Substitutions in a minibinder against a BFN domain-containing protein

Target sequence: MDHEAEIRGIGISWCESGMATPVVLLTAKDRYVPIFISPDQAQSIQFELQGERSTRPLTHDLLLEIITELGGALDKIIVDDLSGGTFYAKIHLQRYIDGNSHPFAFDARPSDAIALAVRADCPILLSESVLDAAGQSIGDFILQEFGSTGWE

Starting minibinder: NAEIDRLILAFFSTHAALMMVMKRARENGEEGDPAVRREVRRLMRRMRRIQARLKELEDELNQ

Structure prediction before any mutation:
């Protein structure tokens, strides 16, 4: 069973060693799923969420343009697996040819799938398995311990 | 709730920064460096403040 998710924001942090790995936060069914992404991917998603545009199209803008010009339309994206600490996603689209639509699904990094979904304004879903494996409630954060041993 | 979302984002991003500082310190043998230890303590204190604020907000929601 797949659950409709919302993007709650993107976190970017800096320390003396440089930029910490950015995070995009998804929520579904009162649980939060953090997905760590690259700085370029965080920027791409954030530009679209804020309505900003660069002087040249970003890679995700070009990709969506190519899909659209070839007769495609995004249906949804799904973050549907977590294995070995890595999240996996699928991009579902239809291609319209001579009055007929043809479904396609492509494996993608969650960051790329999300960047396309925000541009296309299509649903973002989390599979139940991903929510079970990675979904955290507010109570989980309140009680979470973090690796401080030997540093205090 | 927008404040809860902001706090959870801050928690994860601060935790990522903490892990990066600690990892670099171990790799470079800098675990005893006073500046590094101050940075680690600052990040940990921020995470604890976030948890405390989340607790307050959770209590308000359960009223």
């Amino acid at each position: 069973m797949d659950h409709e998710a919302e993007i709650r924001g993107i976190g970017i942090s800096w320390c003396e060693s440089g930029m910490a790995t950015p995070v995009v936060l998804l929520t579904a069914k009162d649980r939060y799923v953090p997905i760590f992404i690259s700085p370029d991917q965080a920027q791409s998603i954030q530009f679209e969420l804020q309505g900003e545009r660069s002087t040249r199209p970003l890679t995700h803008d070009l990709l969506l343009e190519i899909i659209t010009e070839l007769g495609g339309a995004l249906d949804k994206i799904i973050v549907d697996d977590l294995s070995g600490g890595t999240f996996y996603a699928k991009i579902h689209l239809q291609r319209y040819i001579d009055g007929n639509s043809h479904p396609f699904a492509f494996d993608a990094r969650p960051s790329d799938a999300i960047a396309l979904a925000v541009r296309a304004d299509c649903p973002i879903l989390l599979s139940e398995s991903v929510l079970d494996a990675a979904g955290q409630s507010i109570g989980d954060f309140i009680l979470q311990e973090f690796g401080s041993t030997g540093w205090e | 709730n927008a404040e809860i979302d902001r706090l959870i984002l801050a928690f994860f991003s601060t935790h990522a920064a903490l892990m990066m500082v600690m990892k670099r310190a171990r790799e470079n043998g800098e675990e005893g460096d006073p500046a590094v230890r101050r940075e680690v303590r600052r990040l940990m204190r921020r995470m604890r403040r976030i948890q405390a604020r989340l607790k307050e907000l959770e209590d308000e929601l359960n009223q």

All structures here are models, and every effect on binding is a computed estimate that has not been tested by experiment.

1. M47F leaves the prediction essentially unchanged. Methionine at this position in the binder's second helix lies against target F146, and phenylalanine does the same. Binder H15, L18 and M19 also reach F146, while R48 leaves it. The aromatic ring seems to rearrange this hydrophobic patch without improving it, so the starting design remains the baseline.

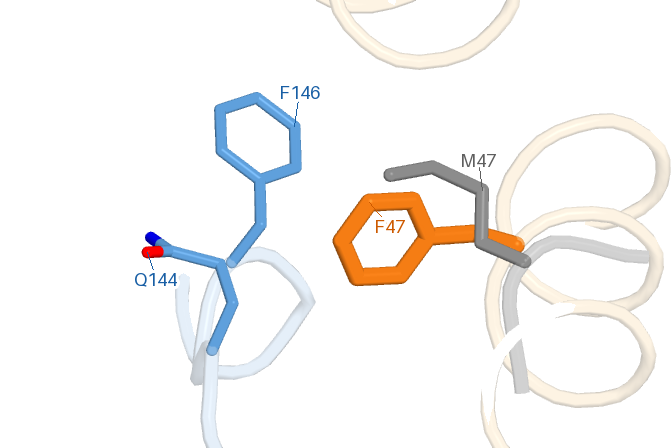
M47F beside target Q144 and F146, with the old side chain in gray, the new one in orange and target residues in blue. Throughout, dashed lines are the polar contacts of just the one model drawn; the text goes by what most predictions agree on, which may be fewer bonds.

2. M44R is neutral in the calculation. Also on the second helix, the arginine keeps methionine's contact with target F146 and adds W151, plausibly because its long stem and flat guanidinium can lie along aromatic rings. Binder R37 loses W151, however, which may cancel any benefit. M44 stays.

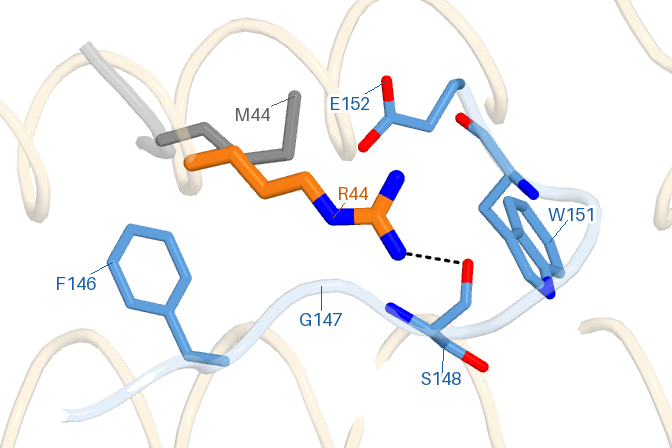
M44R with target F146, S148, W151 and E152.

3. E39A+Q51M+L54Q gives a large predicted loss, with no reliable placement of the binder. Binder E39 only grazes the target, but Q51 hydrogen-bonds to the backbone of target F141 and Q144, and both Q51 and L54 rest on target I142. Methionine cannot replace those bonds, and glutamine at 54 puts a polar group against a hydrophobic one. Either could explain the result, and the mutant is dropped.

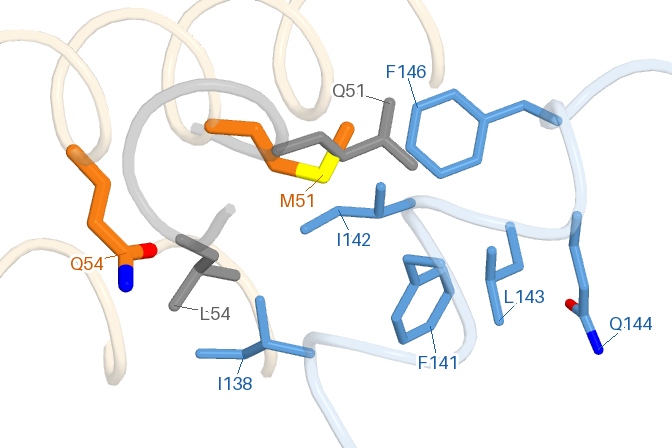
Q51M and L54Q near target F141, I142, Q144 and F146.

4. I8Y+R24H+K55H is disfavored by the calculation. In the first helix, binder I8 fits among target L25, Y32 and F141; tyrosine keeps only Y32 of these and turns to I138, perhaps being too bulky for the original space. Neither histidine holds a stable contact, whereas R24 reached target S17 and K55 reached I142. All three positions give something up, so none can be singled out, and none of the substitutions is kept.

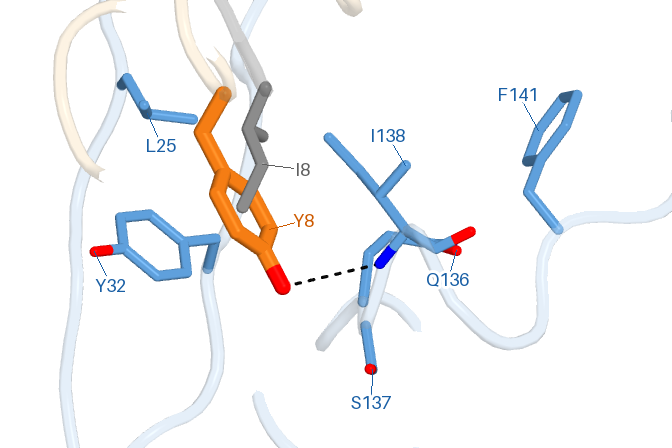
I8Y among target L25, Y32, I138 and F141.

5. E31M makes no appreciable predicted difference. Binder residue 31, in the loop between the helices, touches target W151 as either glutamate or methionine, and the other contacts are unaltered. Extra hydrophobicity apparently adds little here, and E31 is retained.

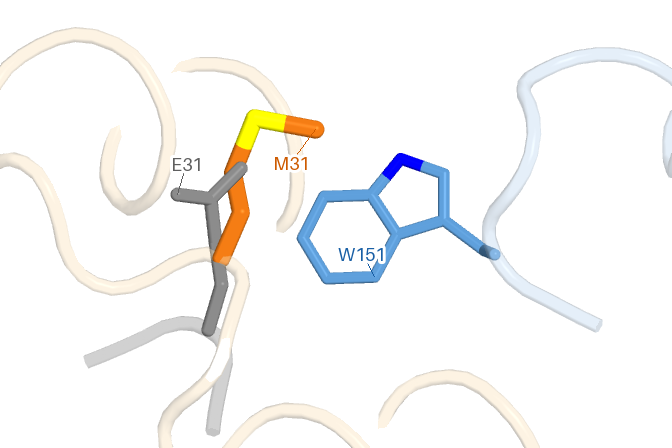
E31M next to target W151.

6. L9F+F11L+R37V is strongly disfavored, and the model no longer settles on a bound arrangement. Binder L9 lies on the target's strands at G9, I10 and L25, where a larger, rigid ring may not fit. Binder F11 contacts target F141, Q144 and F146, and R37 contacts W151, so shortening either could also cost packing. The causes cannot be separated, and the baseline stands.

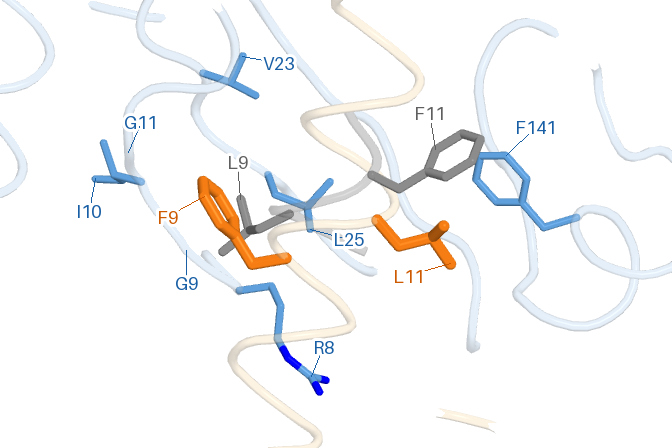
L9F and F11L with target G9, I10, L25 and F141.

7. L7A+F11L yields a predicted gain and becomes the baseline. Binder position 7 has no persistent target contact as leucine or alanine. L11 keeps target F146 but gives up F141 and Q144, while binder F12 and H15 now reach F146 too. Less bulk on the first helix may let these neighbors settle around that ring, although neither substitution is tested alone. F11L is therefore unlikely to be the sole cause of the loss in mutant 6.

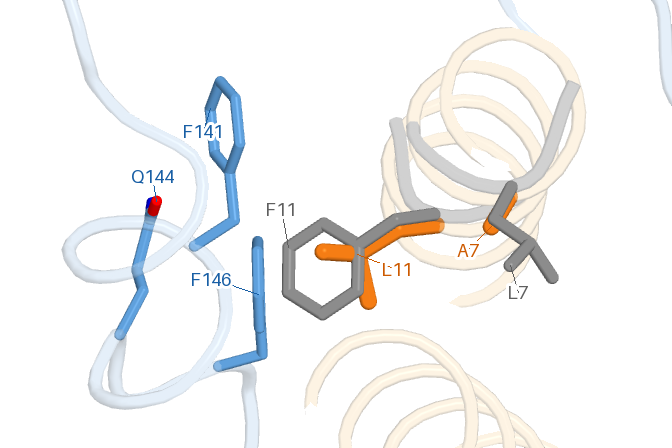
L7A and F11L with target F141, Q144 and F146.

8. With S13E the predicted loss is large, and no credible complex emerges. In the baseline, binder S13 hydrogen-bonds to the backbone of target G11, on a strand. Glutamate is longer, is charged and lacks serine's hydroxyl donor, so it probably cannot sit this close to the strand. This single substitution marks the position as sensitive, and serine stays.

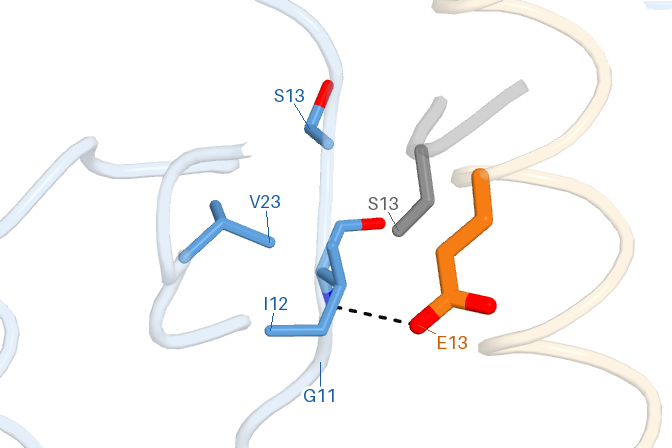
S13E near target G11, I12, S13 and V23.

9. The calculation disfavors A17Q+R37Q. Binder A17 only skims target S13 and A20, whereas glutamine presses on target S13. Q37 loses the light contact arginine had with target W151 and E152. The binder shifts, separating its I4, D5 and I8 from target I138, R8 and L25, respectively, and the contacts formed elsewhere apparently do not compensate. Neither substitution is carried forward.

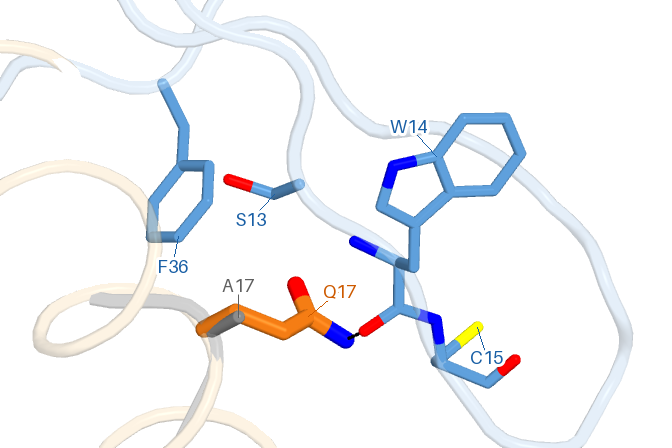
A17Q with target S13, W14, C15 and F36, the earlier binder superposed on the mutant's pose.

10. F12L+A17Q comes out about level with the baseline. At binder position 12, leucine keeps target V23, P34 and F141 but no longer reaches F36 or F146. This time Q17 hydrogen-bonds to the backbone of target W14, and the binder stays in place. The smaller residue at 12 may leave room to accommodate glutamine. With no net predicted gain, the baseline is unchanged.

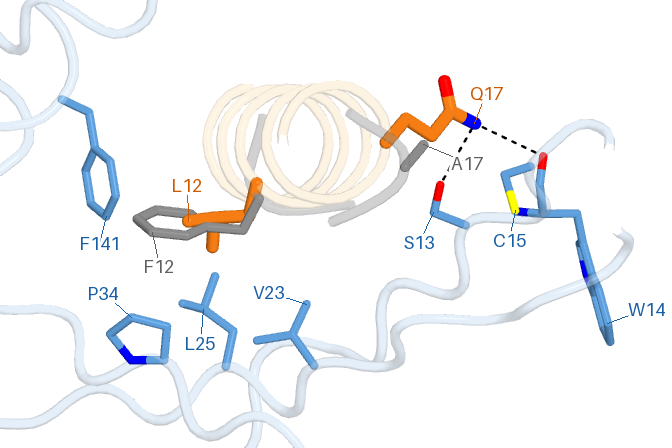
F12L and A17Q with target W14, V23, P34 and F141.

11. M44R, now on the L7A+F11L baseline, produces a predicted loss. Binder M44 here rests on target S148, while arginine merely brushes E145 and F146. The binder moves, shedding the same I4, D5 and I8 contacts as in mutant 9. This substitution was neutral in the starting design, so its effect appears to depend on how the surrounding residues are arranged. It is set aside.

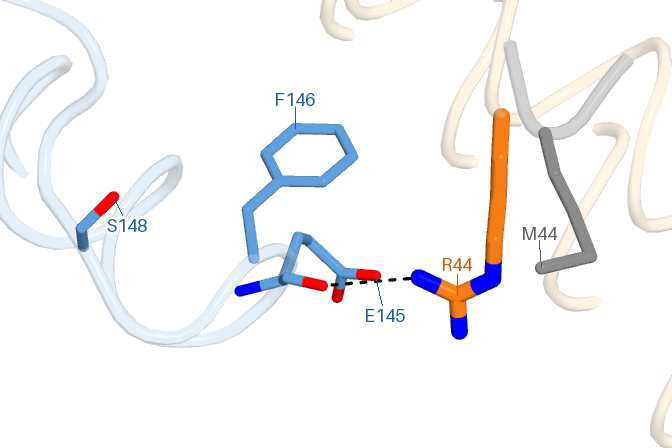
M44R beside target E145, F146 and S148.

12. A17Q+R24E+M44R is heavily disfavored by the calculation. Binder Q17 again meets target S13, E24 lacks arginine's contact with target S17, and R44 trades target S148 for W151. The pose shifts, and binder I8 comes away from target L25 and F141. Since M44R is already unfavorable on this baseline, the result says little about R24E itself. The mutant is discarded.

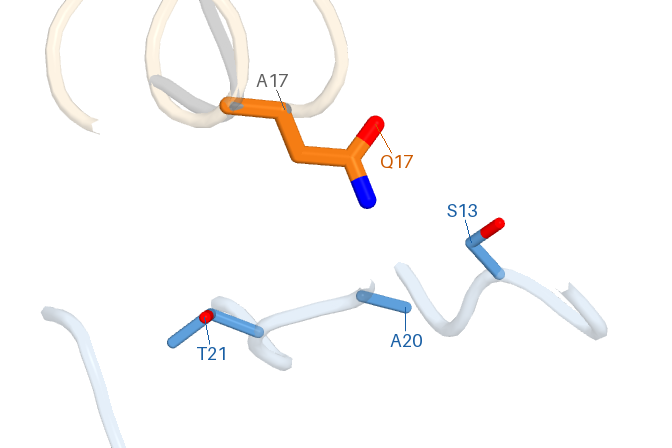
A17Q near target S13, A20 and T21, with the earlier binder overlaid on the mutant's pose.

13. N1D+R37W brings a large predicted loss, leaving the binder without a well-defined position. Both original residues touch the target only lightly: the terminal N1 at target R8, and R37 at target W151 and E152. Such marginal contacts do not explain a loss of this size, though tryptophan may be hard to fit beside W151. The baseline is kept.

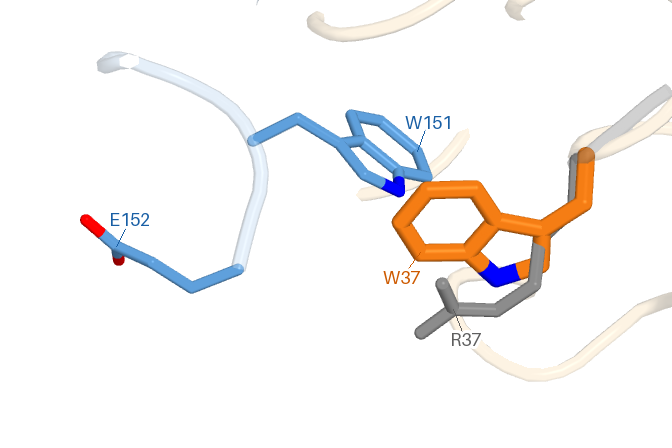
R37W with target W151 and E152, the mutant superposed on the baseline's pose.

14. A17Q alone is disfavored. Glutamine lies against target S13 and the binder shifts, pulling its I4 off target I138 and its I8 off L25 and F141. The longer side chain probably acts as a wedge between helix and strand, so alanine stays. This could account for the loss in mutant 9, and it suggests that F12L offsets the penalty in mutant 10.

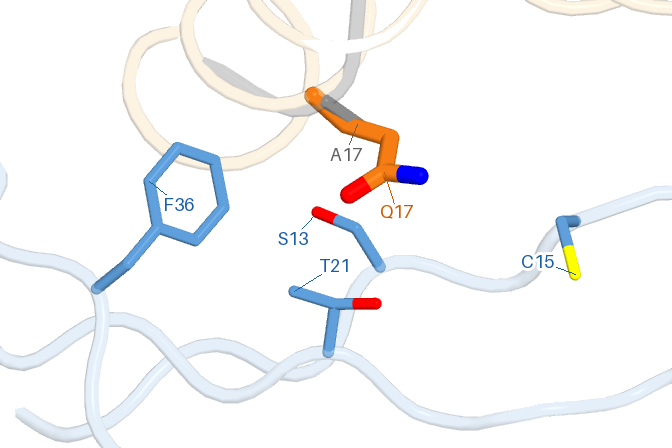
A17Q with target S13, C15, T21 and F36, the earlier binder aligned to the mutant's pose.

15. F12W is favored by the calculation and is adopted as the baseline. Tryptophan keeps all of phenylalanine's target partners, V23, P34, F36, F141 and F146, and adds Q144. Binder L11 also gains target F141, and binder S13 packs against target G11 and I12. The broader ring likely covers more of this largely hydrophobic surface, where the target's strands meet its helical segment.

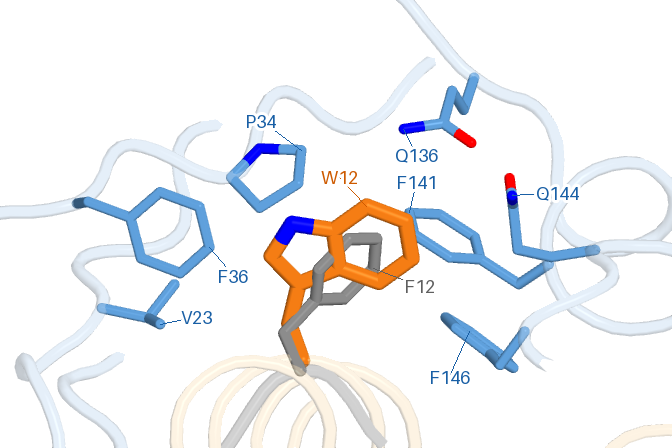
F12W among target V23, P34, F36, F141, Q144 and F146.

16. For I4N+R37V the calculation returns a large loss and no dependable binding mode. Binder I4 covers target I138, a hydrophobic contact that asparagine is poorly suited to make. In this baseline, binder R37 both lies on target W151 and hydrogen-bonds to its backbone, a bond that valine's side chain cannot form. Either change could be responsible, and both are rejected.

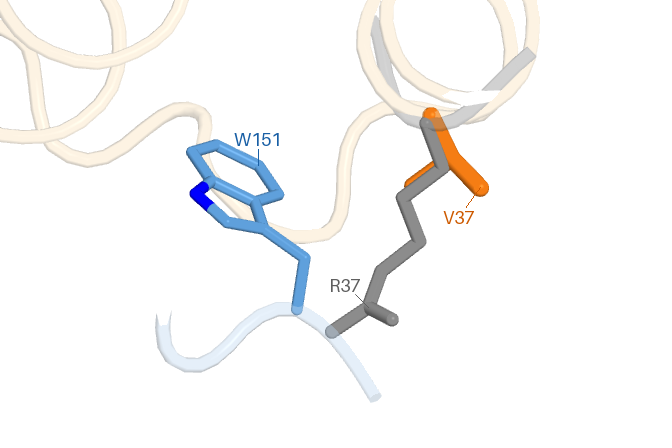
R37V beside target W151, with the mutant overlaid on the baseline's pose.

17. W12L+R24E+M44I delivers a predicted gain and replaces the baseline. Binder L12 retains target V23, P34 and F141 while releasing F36, Q144 and F146. E24 keeps a hydrogen bond to target S17, and I44 extends methionine's contact with target F146 to S148 and E152. New hydrogen bonds join binder D5 to target Y32, binder H15 to target Q144, and the two chains' S13 residues through the backbone. These bonds and the wider packing at 44 may outweigh the lost ring, but no single substitution can take the credit.

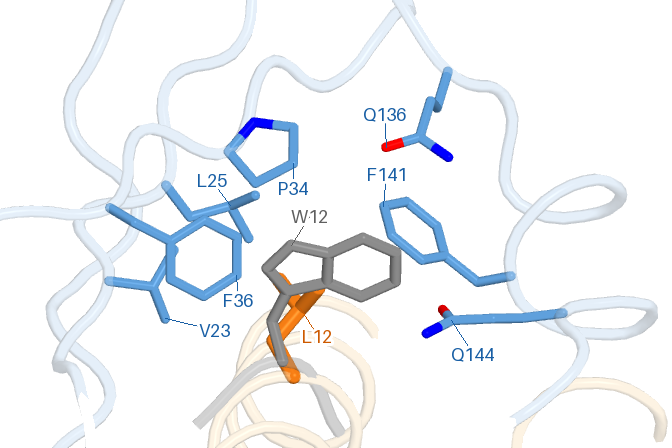
W12L with target V23, P34, F36, F141 and Q144.

Mutant 17 is the best design overall, with a confidently modeled interface and a large predicted gain over the start. Relative to the starting sequence it carries L7A+F11L+F12L+R24E+M44I.

Final sequence: NAEIDRAILALLSTHAALMMVMKEARENGEEGDPAVRREVRRLIRRMRRIQARLKELEDELNQ

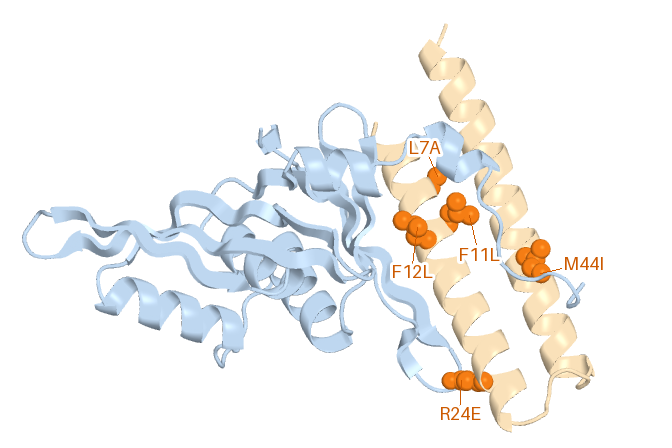
The final complex, with the target in pale blue, the binder in pale orange and side chains that differ from the start as orange spheres.

Against this target, the predictions favor a first helix that lays hydrophobic side chains across the strands and the nearby helical segment: binder I4 on target I138, I8 and L9 around L25, L11 on F141, and residue 12 on V23, P34 and F141. Tryptophan improves on phenylalanine at 12, and leucine also serves in combination with E24 and I44. Close to the strand, small residues are preferred, serine at 13 and alanine at 17. Binder D5 pairs with target R8 and Y32, H15 bonds to Q144, and M20 and E24 hold the region around target S17.

On the second helix, the favored design has Q51 bonding to the target backbone, L54 and K55 against target I142, I44 and M47 around F146, and R48 paired with E152. Target W151 is surrounded by binder M22, A25, E31, R37 and V40. Added hydrophobicity at 31 or an aromatic ring at 47 brings no predicted benefit.

The calculations argue most directly against glutamate at 13 and, on the L7A+F11L background, against lone substitutions to glutamine at 17 or arginine at 44. Aromatic residues at 8 or 9, polar residues at 4 or 54, and replacement of Q51 or R37 also warrant caution, though these appear only in disfavored combinations and their individual effects remain uncertain.